# Side-chain preferences of a minibinder against ribosomal protein uL16

A tryptophan on one of the β-strands of bacterial uL16, a protein of the large ribosomal subunit, is the landmark of the site examined here. Beside it lie a loop bearing phenylalanine and proline, a helix and a further strand. The starting design, a 73-residue minibinder, meets this surface mainly with its second and third helices.

Target sequence: MLIPRKVKHRKQQRGRMKGMSKGATEVHFGDWGLKALESHWITAQQIEACRVAITRILKRSGKMWIRIFPDKPVTARPPESRMGKGKGNPEKWVAVVKRGRIMFEIGGVPEELAKEALRYAASKLPIKTKIVPRFTLGGE

Starting binder sequence: EEEEEEEEEEAERLLHEVLRLARRARRYFRESGNEDLAIVMQLLIITIRQGEDEPDFLEILRRFRRFVKRLLQ

The predicted pose of the binder on its target:
């Protein structure tokens, strides 16, 4: 299932399913996705680790999509400081991931390769996950 | 057709601007010891490159440009 480089394909163009929007619970861009089975804050570092893991498996083949973005700053230290001094309160940046969210997608590679890459990425996350295909009919 | 090409050229120009800004921000955050924001910039660079064919790509780029500029202030 190859995606053309410049062609806006009608089957996947609906604007409500934007990559950075909340509610991304179905595979939209690729053929396989990694779905969160638990709600959790996923750090920018964990997302980067997943990206690197997928890249190592896929190398130059296929394409990946990151469906979550760590746009939420959280304080790594207590917000109140008695001395009020430090080299800036270090902040972590996290993505708020709810159960059912598709976090990563892969397309343009054989099923086995996509699953291998997604399994490796899952090992970098602090939550249970499931690998799901695009457009699973029978949404029983 | 010419209107579609002009919009495509504007998106390409904005893409290069946001990429340049994000790369500068990434370097700035790494050099100042803010590795978390450096990673956020890295992920931003990757995300906008993967979404070039999205129908609202220009708006995504504009939002990311504002995001990076705000972080640098």
């Amino acid at each position: 299932m190859l995606i053309p480089r410049k062609v806006k394909h009608r089957k996947q163009q609906r604007g409500r399913m934007k990559g950075m929007s909340k509610g991304a619970t179905e595979v939209h861009f690729g053929d396989w996705g990694l779905k969160a089975l638990e709600s959790h804050w996923i750090t920018a570092q964990q997302i980067e680790a997943c990206r690197v893991a997928i890249t190592r498996i896929l190398k130059r083949s296929g394409k990946m999509w990151i469906r979550i973005f760590p746009d939420k700053p959280v304080t790594a230290r207590p917000p109140e400081s008695r001395m009020g001094k430090g080299k800036g309160n270090p902040e972590k940046w996290v993505a708020v991931v709810k159960r059912g969210r598709i976090m990563f997608e892969i397309g343009g590679v054989p099923e086995e390769l996509a699953k291998e890459a997604l399994r490796y990425a899952a090992s970098k996350l602090p939550i249970k996950t499931k690998i799901v295909p695009r457009f699973t009919l029978g949404g029983e | 057709e010419e209107e579609e090409e002009e919009e495509e050229e504007e998106a390409e120009r904005l893409l290069h601007e946001v990429l340049r800004l994000a790369r500068r921000a990434r370097r700035y955050f790494r050099e100042s010891g803010n590795e978390d924001l450096a990673i956020v910039m890295q992920l931003l660079i990757i995300t906008i490159r993967q979404g070039e064919d999205e129908p609202d790509f220009l708006e995504i780029l504009r939002r990311f440009r504002r995001f990076v500029k705000r972080l640098l202030q």

All structures and shifts in binding described here come from a computer model's assessment of predicted interfaces, and none is measured. Each step changes the current lead, initially the starting design, and is compared with it. Changed residues always belong to the binder, and the residues they touch belong to the target.

## The aromatic patch and its borders

Step 1 makes the changes F64N, F67Y and L71Y in helix 3. F64 rests against target M20 and F69, F67 against F69 and W93, and L71 against W93. The variant is expected to be a much weaker binder. The model cannot place it reliably, perhaps because polar groups on this greasy face would shed water without finding hydrogen-bond partners.

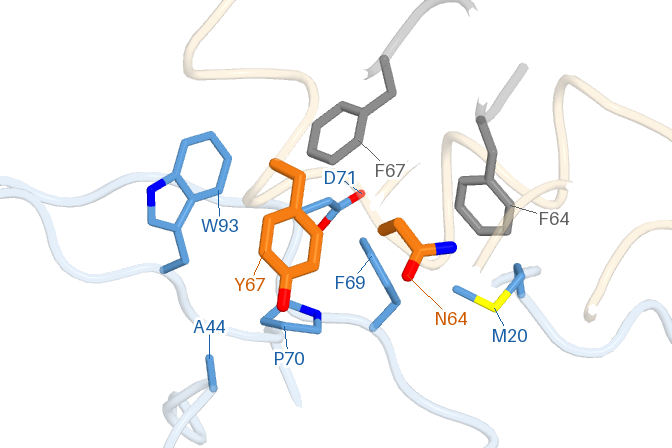
F67Y and F64N laid onto the earlier pose near target M20, F69 and W93, with old side chains gray, new ones orange and target residues blue. Each close-up shows one of several predicted models, with close polar atoms joined by dashes; a bond that most other predictions lack is treated as absent in the text.

Step 2 combines I46F, Q50W and F67T. I46 touches target R51, Q50 lies against W65 and hydrogen-bonds to the I66 backbone, and F67 spans F69 and W93. A much weaker binder is expected. In a shifted pose, F46 reaches target R51, M64 and I66, but W50 meets only K63, and both T67 and binder V40 miss F69. The added bulk apparently fails to repay the lost hydrogen bond and packing.

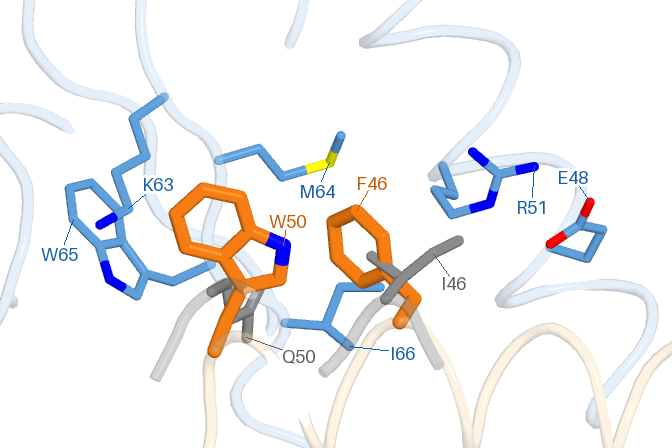
Q50W and I46F with target R51, K63, M64, W65 and I66.

Step 3 replaces two aspartates through D36L and D56L. D36 hydrogen-bonds to target Q45, while D56 grazes K18. This design is predicted to bind much more weakly, and its position is uncertain. Leucine can neither form that hydrogen bond nor complement a lysine's charge, which may contribute.

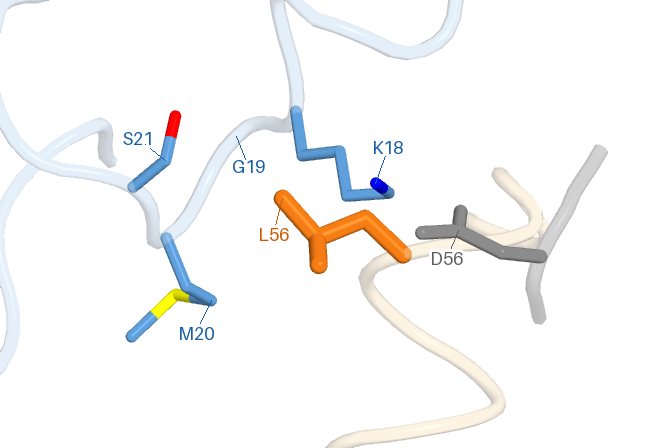
D56L laid onto the earlier pose near target K18, G19 and M20.

Step 4 introduces L37D, V40A and E54D. L37 contacts target W93, V40 contacts F69 and W93, and E54 leans on F29. The expectation is a much weaker binder, for which no dependable arrangement emerges. A charge beside the tryptophan and a smaller residue at 40 plausibly erode the nonpolar contact.

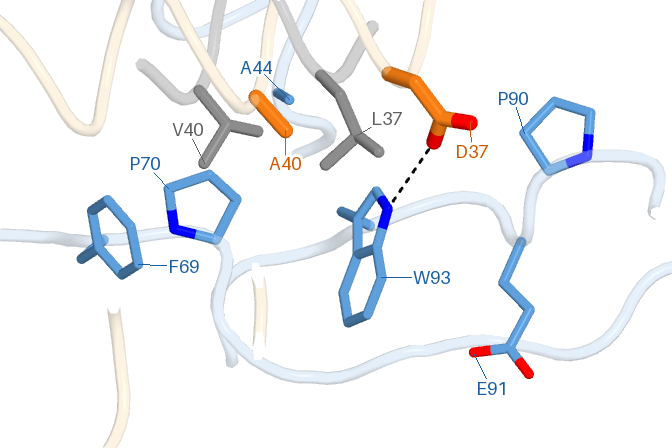
V40A and L37D with target F69, P70 and W93.

Step 5 pairs L37H and E54D, at the same W93 and F29 contacts, with I39V, whose isoleucine sits against target A44, Q45 and E48. The result is expected to be a weaker binder. The pose shifts, and H37 and V39 keep their partners while D54 loses F29. Aspartate may be too short, though the other changes could share the cost.

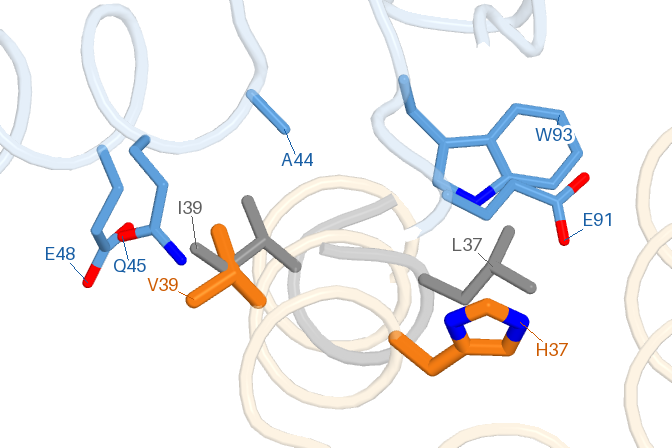
I39V and L37H with target A44, Q45, E48 and W93.

Step 6 applies E8K, at a helix 1 position without steady contact, and F67H, at the ring bridging target F69 and W93. Weaker binding is predicted. K8 remains uninvolved and H67 retains only W93. As the binder moves, its I60 reaches target D71 and its F64 reaches W93, but its V40 loses F69 and its L71 loses W93. The smaller, more polar ring is the likelier cause.

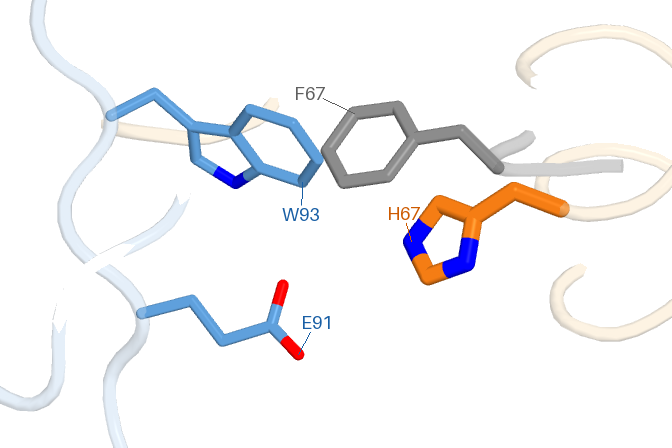
F67H near target E91 and W93, with the old binder laid onto the new pose.

## The central helix and the loop after it

Step 7 tests E54F and F64L, where E54 touches target F29 and F64 touches M20 and F69. The model expects a much weaker binder. The pose shifts and neither replacement holds a steady contact, suggesting that hydrophobicity is not enough without suitable shape and reach.

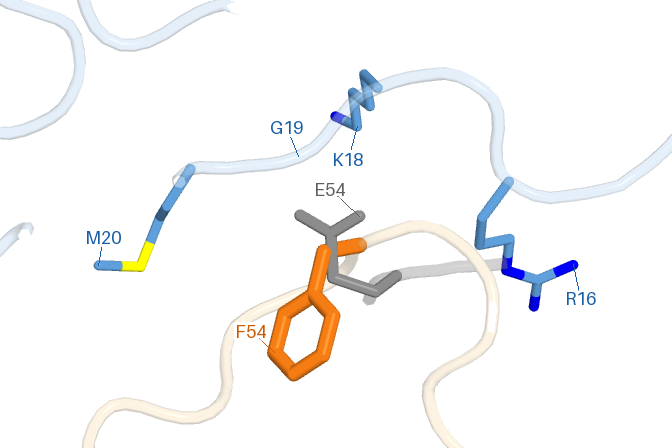
E54F near target K18, G19 and M20, with the old binder laid onto the new pose.

Step 8 brings together L43F, E54K and D56P. L43 nestles against target I47 and P70, E54 meets F29, and D56 brushes K18. This variant is expected to be a much weaker binder and has no well-defined placement. Crowding at 43, charge reversal and a stiffened loop are all possible causes.

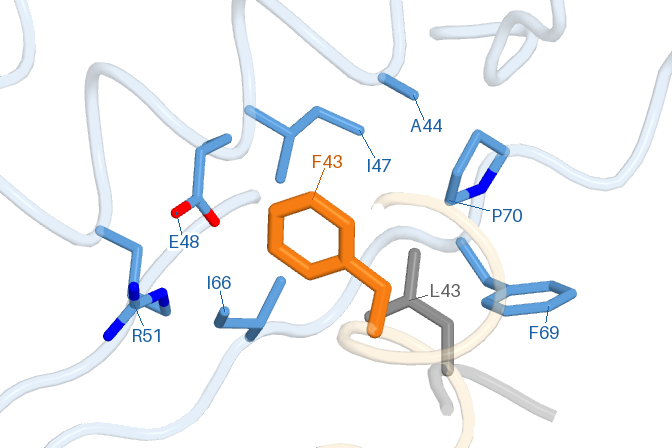
L43F with target I47, E48, I66, F69 and P70.

Step 9 couples Q50L with F67Y. Q50 contacts target W65 and bonds to the I66 backbone, and F67 lies on F69 and W93. The predicted binding is much weaker, and the complex cannot be modelled with confidence. Leucine offers the strand no polar side chain, while tyrosine may push a hydroxyl into nonpolar surroundings.

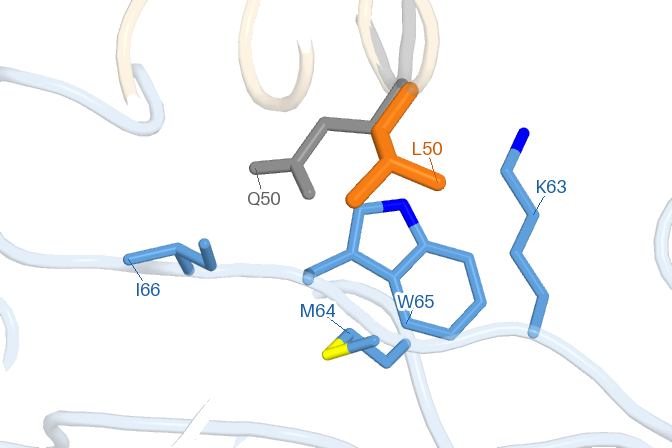
Q50L laid onto the earlier pose near target M64, W65 and I66.

Step 10 comprises D36S, L43F and D53E. D36 bonds to target Q45, L43 touches I47 and P70, and D53 has no steady partner. The design is expected to be a much weaker binder. S36 only skims target Q45 and E91, and E53 stays free. F43 adds E48, I66 and F69, yet the pose shifts and binder I39 loses E48. The larger ring may wedge the helix out of position.

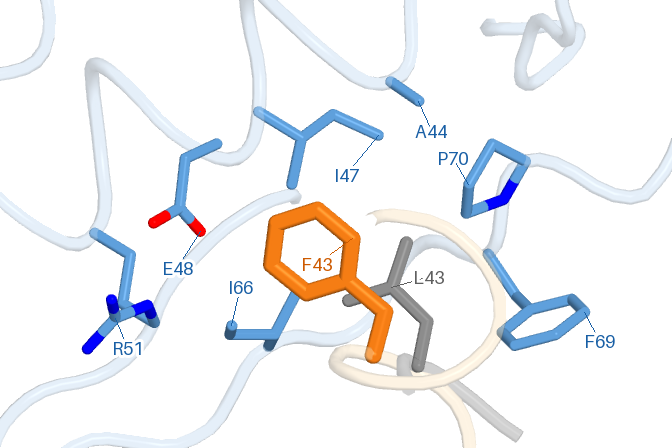
L43F with target I47, E48, I66, F69 and P70.

Step 11 makes I46S and Q50S, replacing the isoleucine against target R51 and the glutamine that contacts W65 and the I66 backbone. The variant is expected to be a stronger binder and becomes the current lead. S46 lightly touches target R51 and I66, the backbone of S50 hydrogen-bonds to W65, and the shifted pose brings binder D53 against F29. Smaller side chains may let the helix settle closer to the strand, although the two contributions cannot be separated.

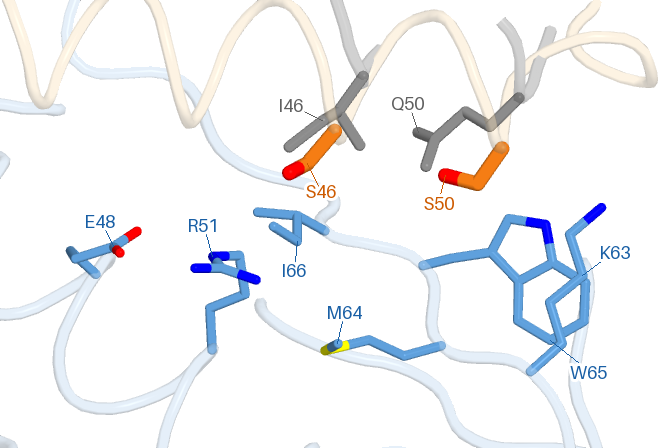
Q50S and I46S with target R51, M64, W65 and I66.

## Both ends of helix 2

Step 12 adds D36E and L44F to the new lead, where D36 loosely contacts target Q45, E91, K92 and W93, and L44 rests on F69. A much weaker binder is the predicted result. E36 meets K92 and F44 keeps F69. With the pose shifted, binder T47 gains target I66 but binder V40 loses F69, so the extra bulk may displace existing packing.

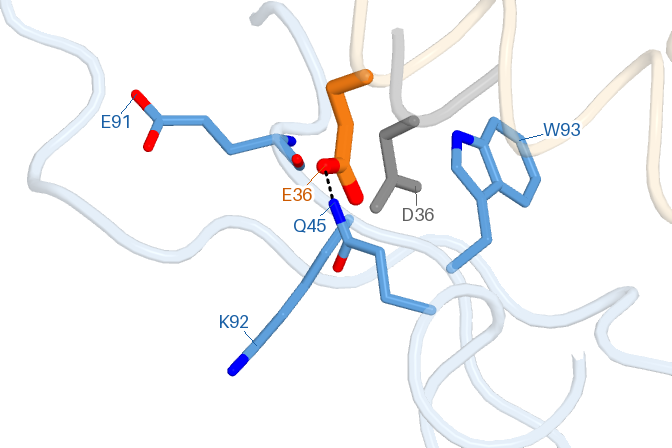
D36E with target Q45, E91, K92 and W93.

Step 13 consists of D36S, V40A and F57E. D36 has the same loose contacts, V40 touches target F69 and W93, and F57 makes no steady contact. The design is expected to bind much more weakly and finds no convincing position. Alanine may leave a gap at the aromatic patch, and F57E could disturb the binder's own fold.

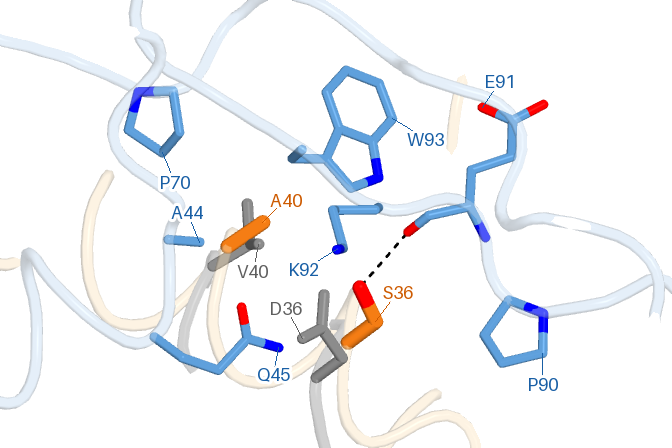
D36S and V40A with target Q45, P70, K92 and W93.

Step 14 repeats D36S and V40A, near target W93, with R13L at a position lacking steady contact. Again the expectation is a much weaker binder without a trustworthy placement. The recurrence points toward the shared pair, without distinguishing between its members.

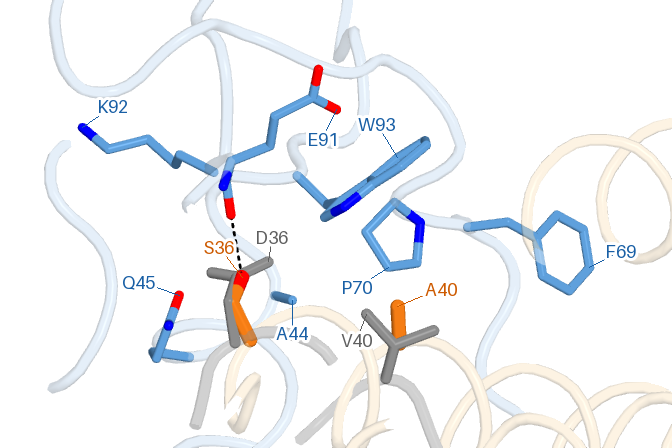
D36S and V40A with target Q45, F69, K92 and W93.

Step 15 introduces S50R, E54D and I60M. S50 bonds to target W65 through its backbone, E54 touches F29, and I60 has no regular partner. The variant is expected to be a weaker binder. In a shifted pose M60 gains target M20, but R50 meets K63 instead of W65, D54 merely grazes G19, and binder D53 also leaves F29. Arginine may be too long here, and its charge poorly suited to a neighbouring lysine.

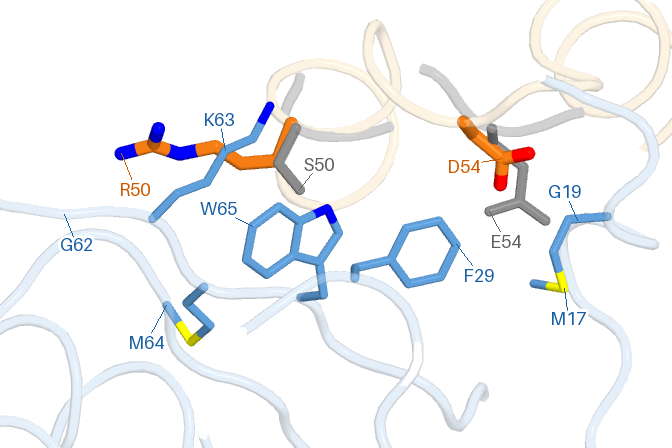
S50R and E54D with target G19, F29, K63 and W65.

Step 16 applies V40L and L43Q. V40 contacts target F69 and W93, while L43 now sits among A44, I47, E48 and P70. The model predicts a much weaker binder and cannot settle on its position. Leucine may overfill the space at 40, and glutamine brings an amide into a largely nonpolar recess.

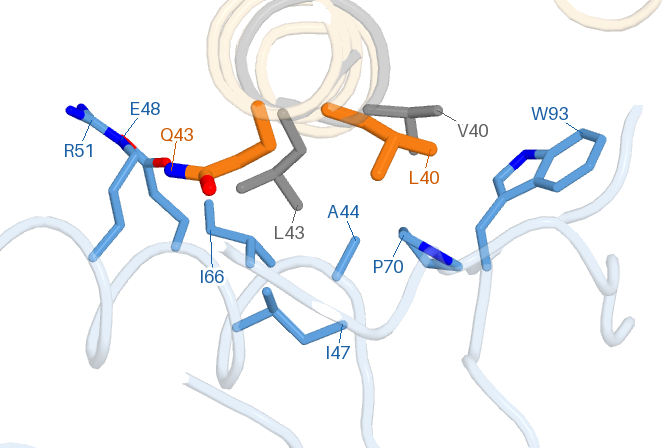
L43Q and V40L laid onto the earlier pose near target A44, I47, P70 and W93.

## Around target M20, F69 and W93

Step 17 makes T47M, G51Y and E59A. T47 only brushes target I66 and F69, and neither G51 nor E59 has a steady contact. This design is expected to be a stronger binder and takes over as the current lead. M47 packs against target M20, I66 and F69. Y51 lies against M20, F29 and W65 and hydrogen-bonds to the I66 backbone, while A59 remains free. As the pose adjusts, binder L43 and S46 engage target R51, binder S50 presses against W65, and binder D53 leaves F29. The methionine and tyrosine probably fill vacant nonpolar space, though neither is tested alone.

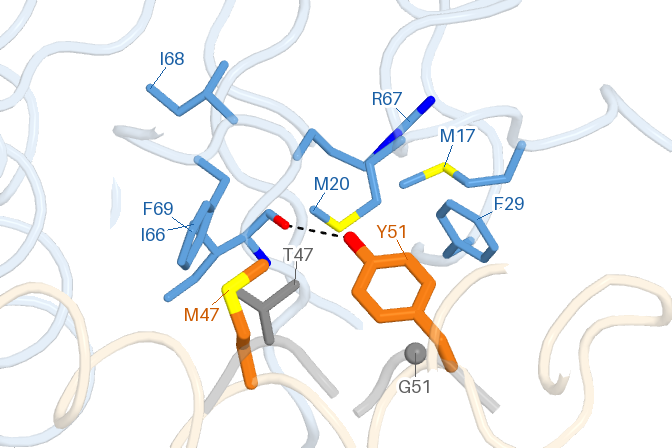
G51Y and T47M with target M20, F29, I66 and F69.

Step 18 combines E3L, at a position with no steady contact, and V40P, at the valine against target F69 and W93. The combination is expected to be a much weaker binder. L3 stays uninvolved, and P40 touches A44 and W93 but not F69. The pose shifts, binder D36 loses target K92 and its hydrogen bond to the W93 backbone, and binder L43 loses A44. Proline probably distorts the helix.

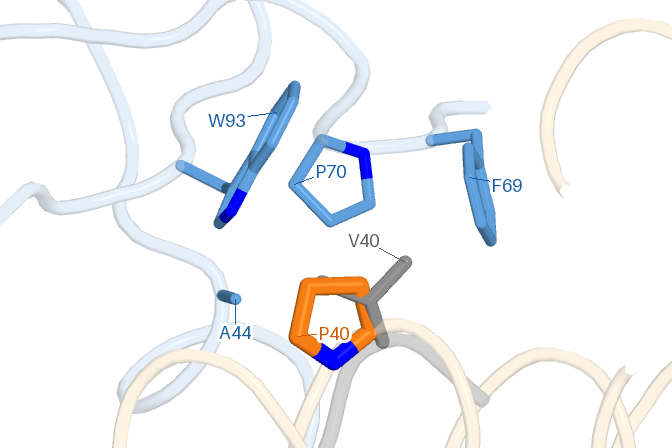
V40P with target A44, F69, P70 and W93.

Step 19 tests Q42W and F67N. Q42 skims target E48 and R51, and F67 contacts F69, D71 and W93. A much weaker binder is expected, and it adopts a different pose. W42 finds no steady partner, while N67 bonds to the target D71 backbone and touches P73 and W93. That bond seemingly cannot replace a ring against F69.

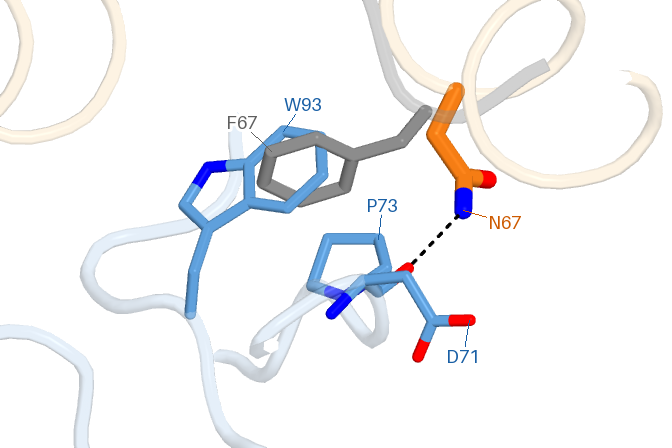
F67N near target D71, P73 and W93, with the old binder laid onto the new pose.

## What the target asks of a binder

The best design overall comes from step 17 and carries I46S, T47M, Q50S, G51Y and E59A. Its interface is modelled with confidence, and it is expected to be a much stronger binder than the starting design.

Final binder sequence: EEEEEEEEEEAERLLHEVLRLARRARRYFRESGNEDLAIVMQLLISMIRSYEDEPDFLAILRRFRRFVKRLLQ

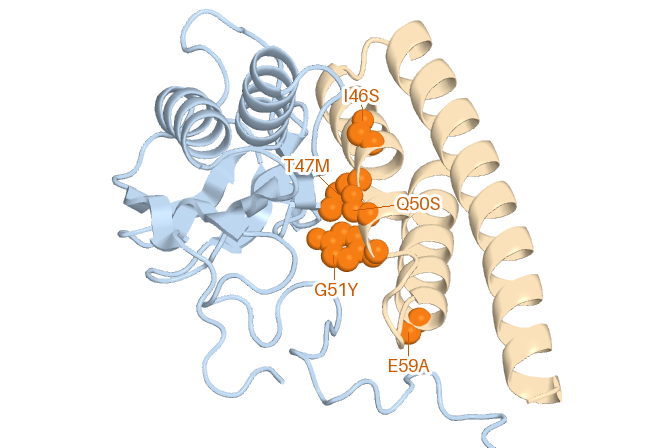
The final complex, with the target pale blue, the binder pale orange and side chains that differ from the start as orange spheres.

The predictions favor closely fitted nonpolar side chains over target M20, F69 and W93, supplied by binder L37, V40, L44, F64, F67 and L71. Binder I39 and L43 cover the target helix. Along the W65 strand, they favor small residues at binder positions 46 and 50, where S50 hydrogen-bonds to target M64 and W65. Beside these belong a flexible hydrophobe at 47 and, at 51, an aromatic ring able to bond to the target I66 backbone. At the edges, binder D36 reaches the target W93 backbone and binder E54 reaches F29.

Because the changes come in groups, the cautions are inferences. The predictions disfavor polar replacements for binder F67, alanine, leucine or proline at 40, phenylalanine or glutamine at 43, larger residues than serine at 50, and replacing D36 or E54. Added bulk appears useful where it fills empty space, and costly where it disturbs the packing against target F69 and W93.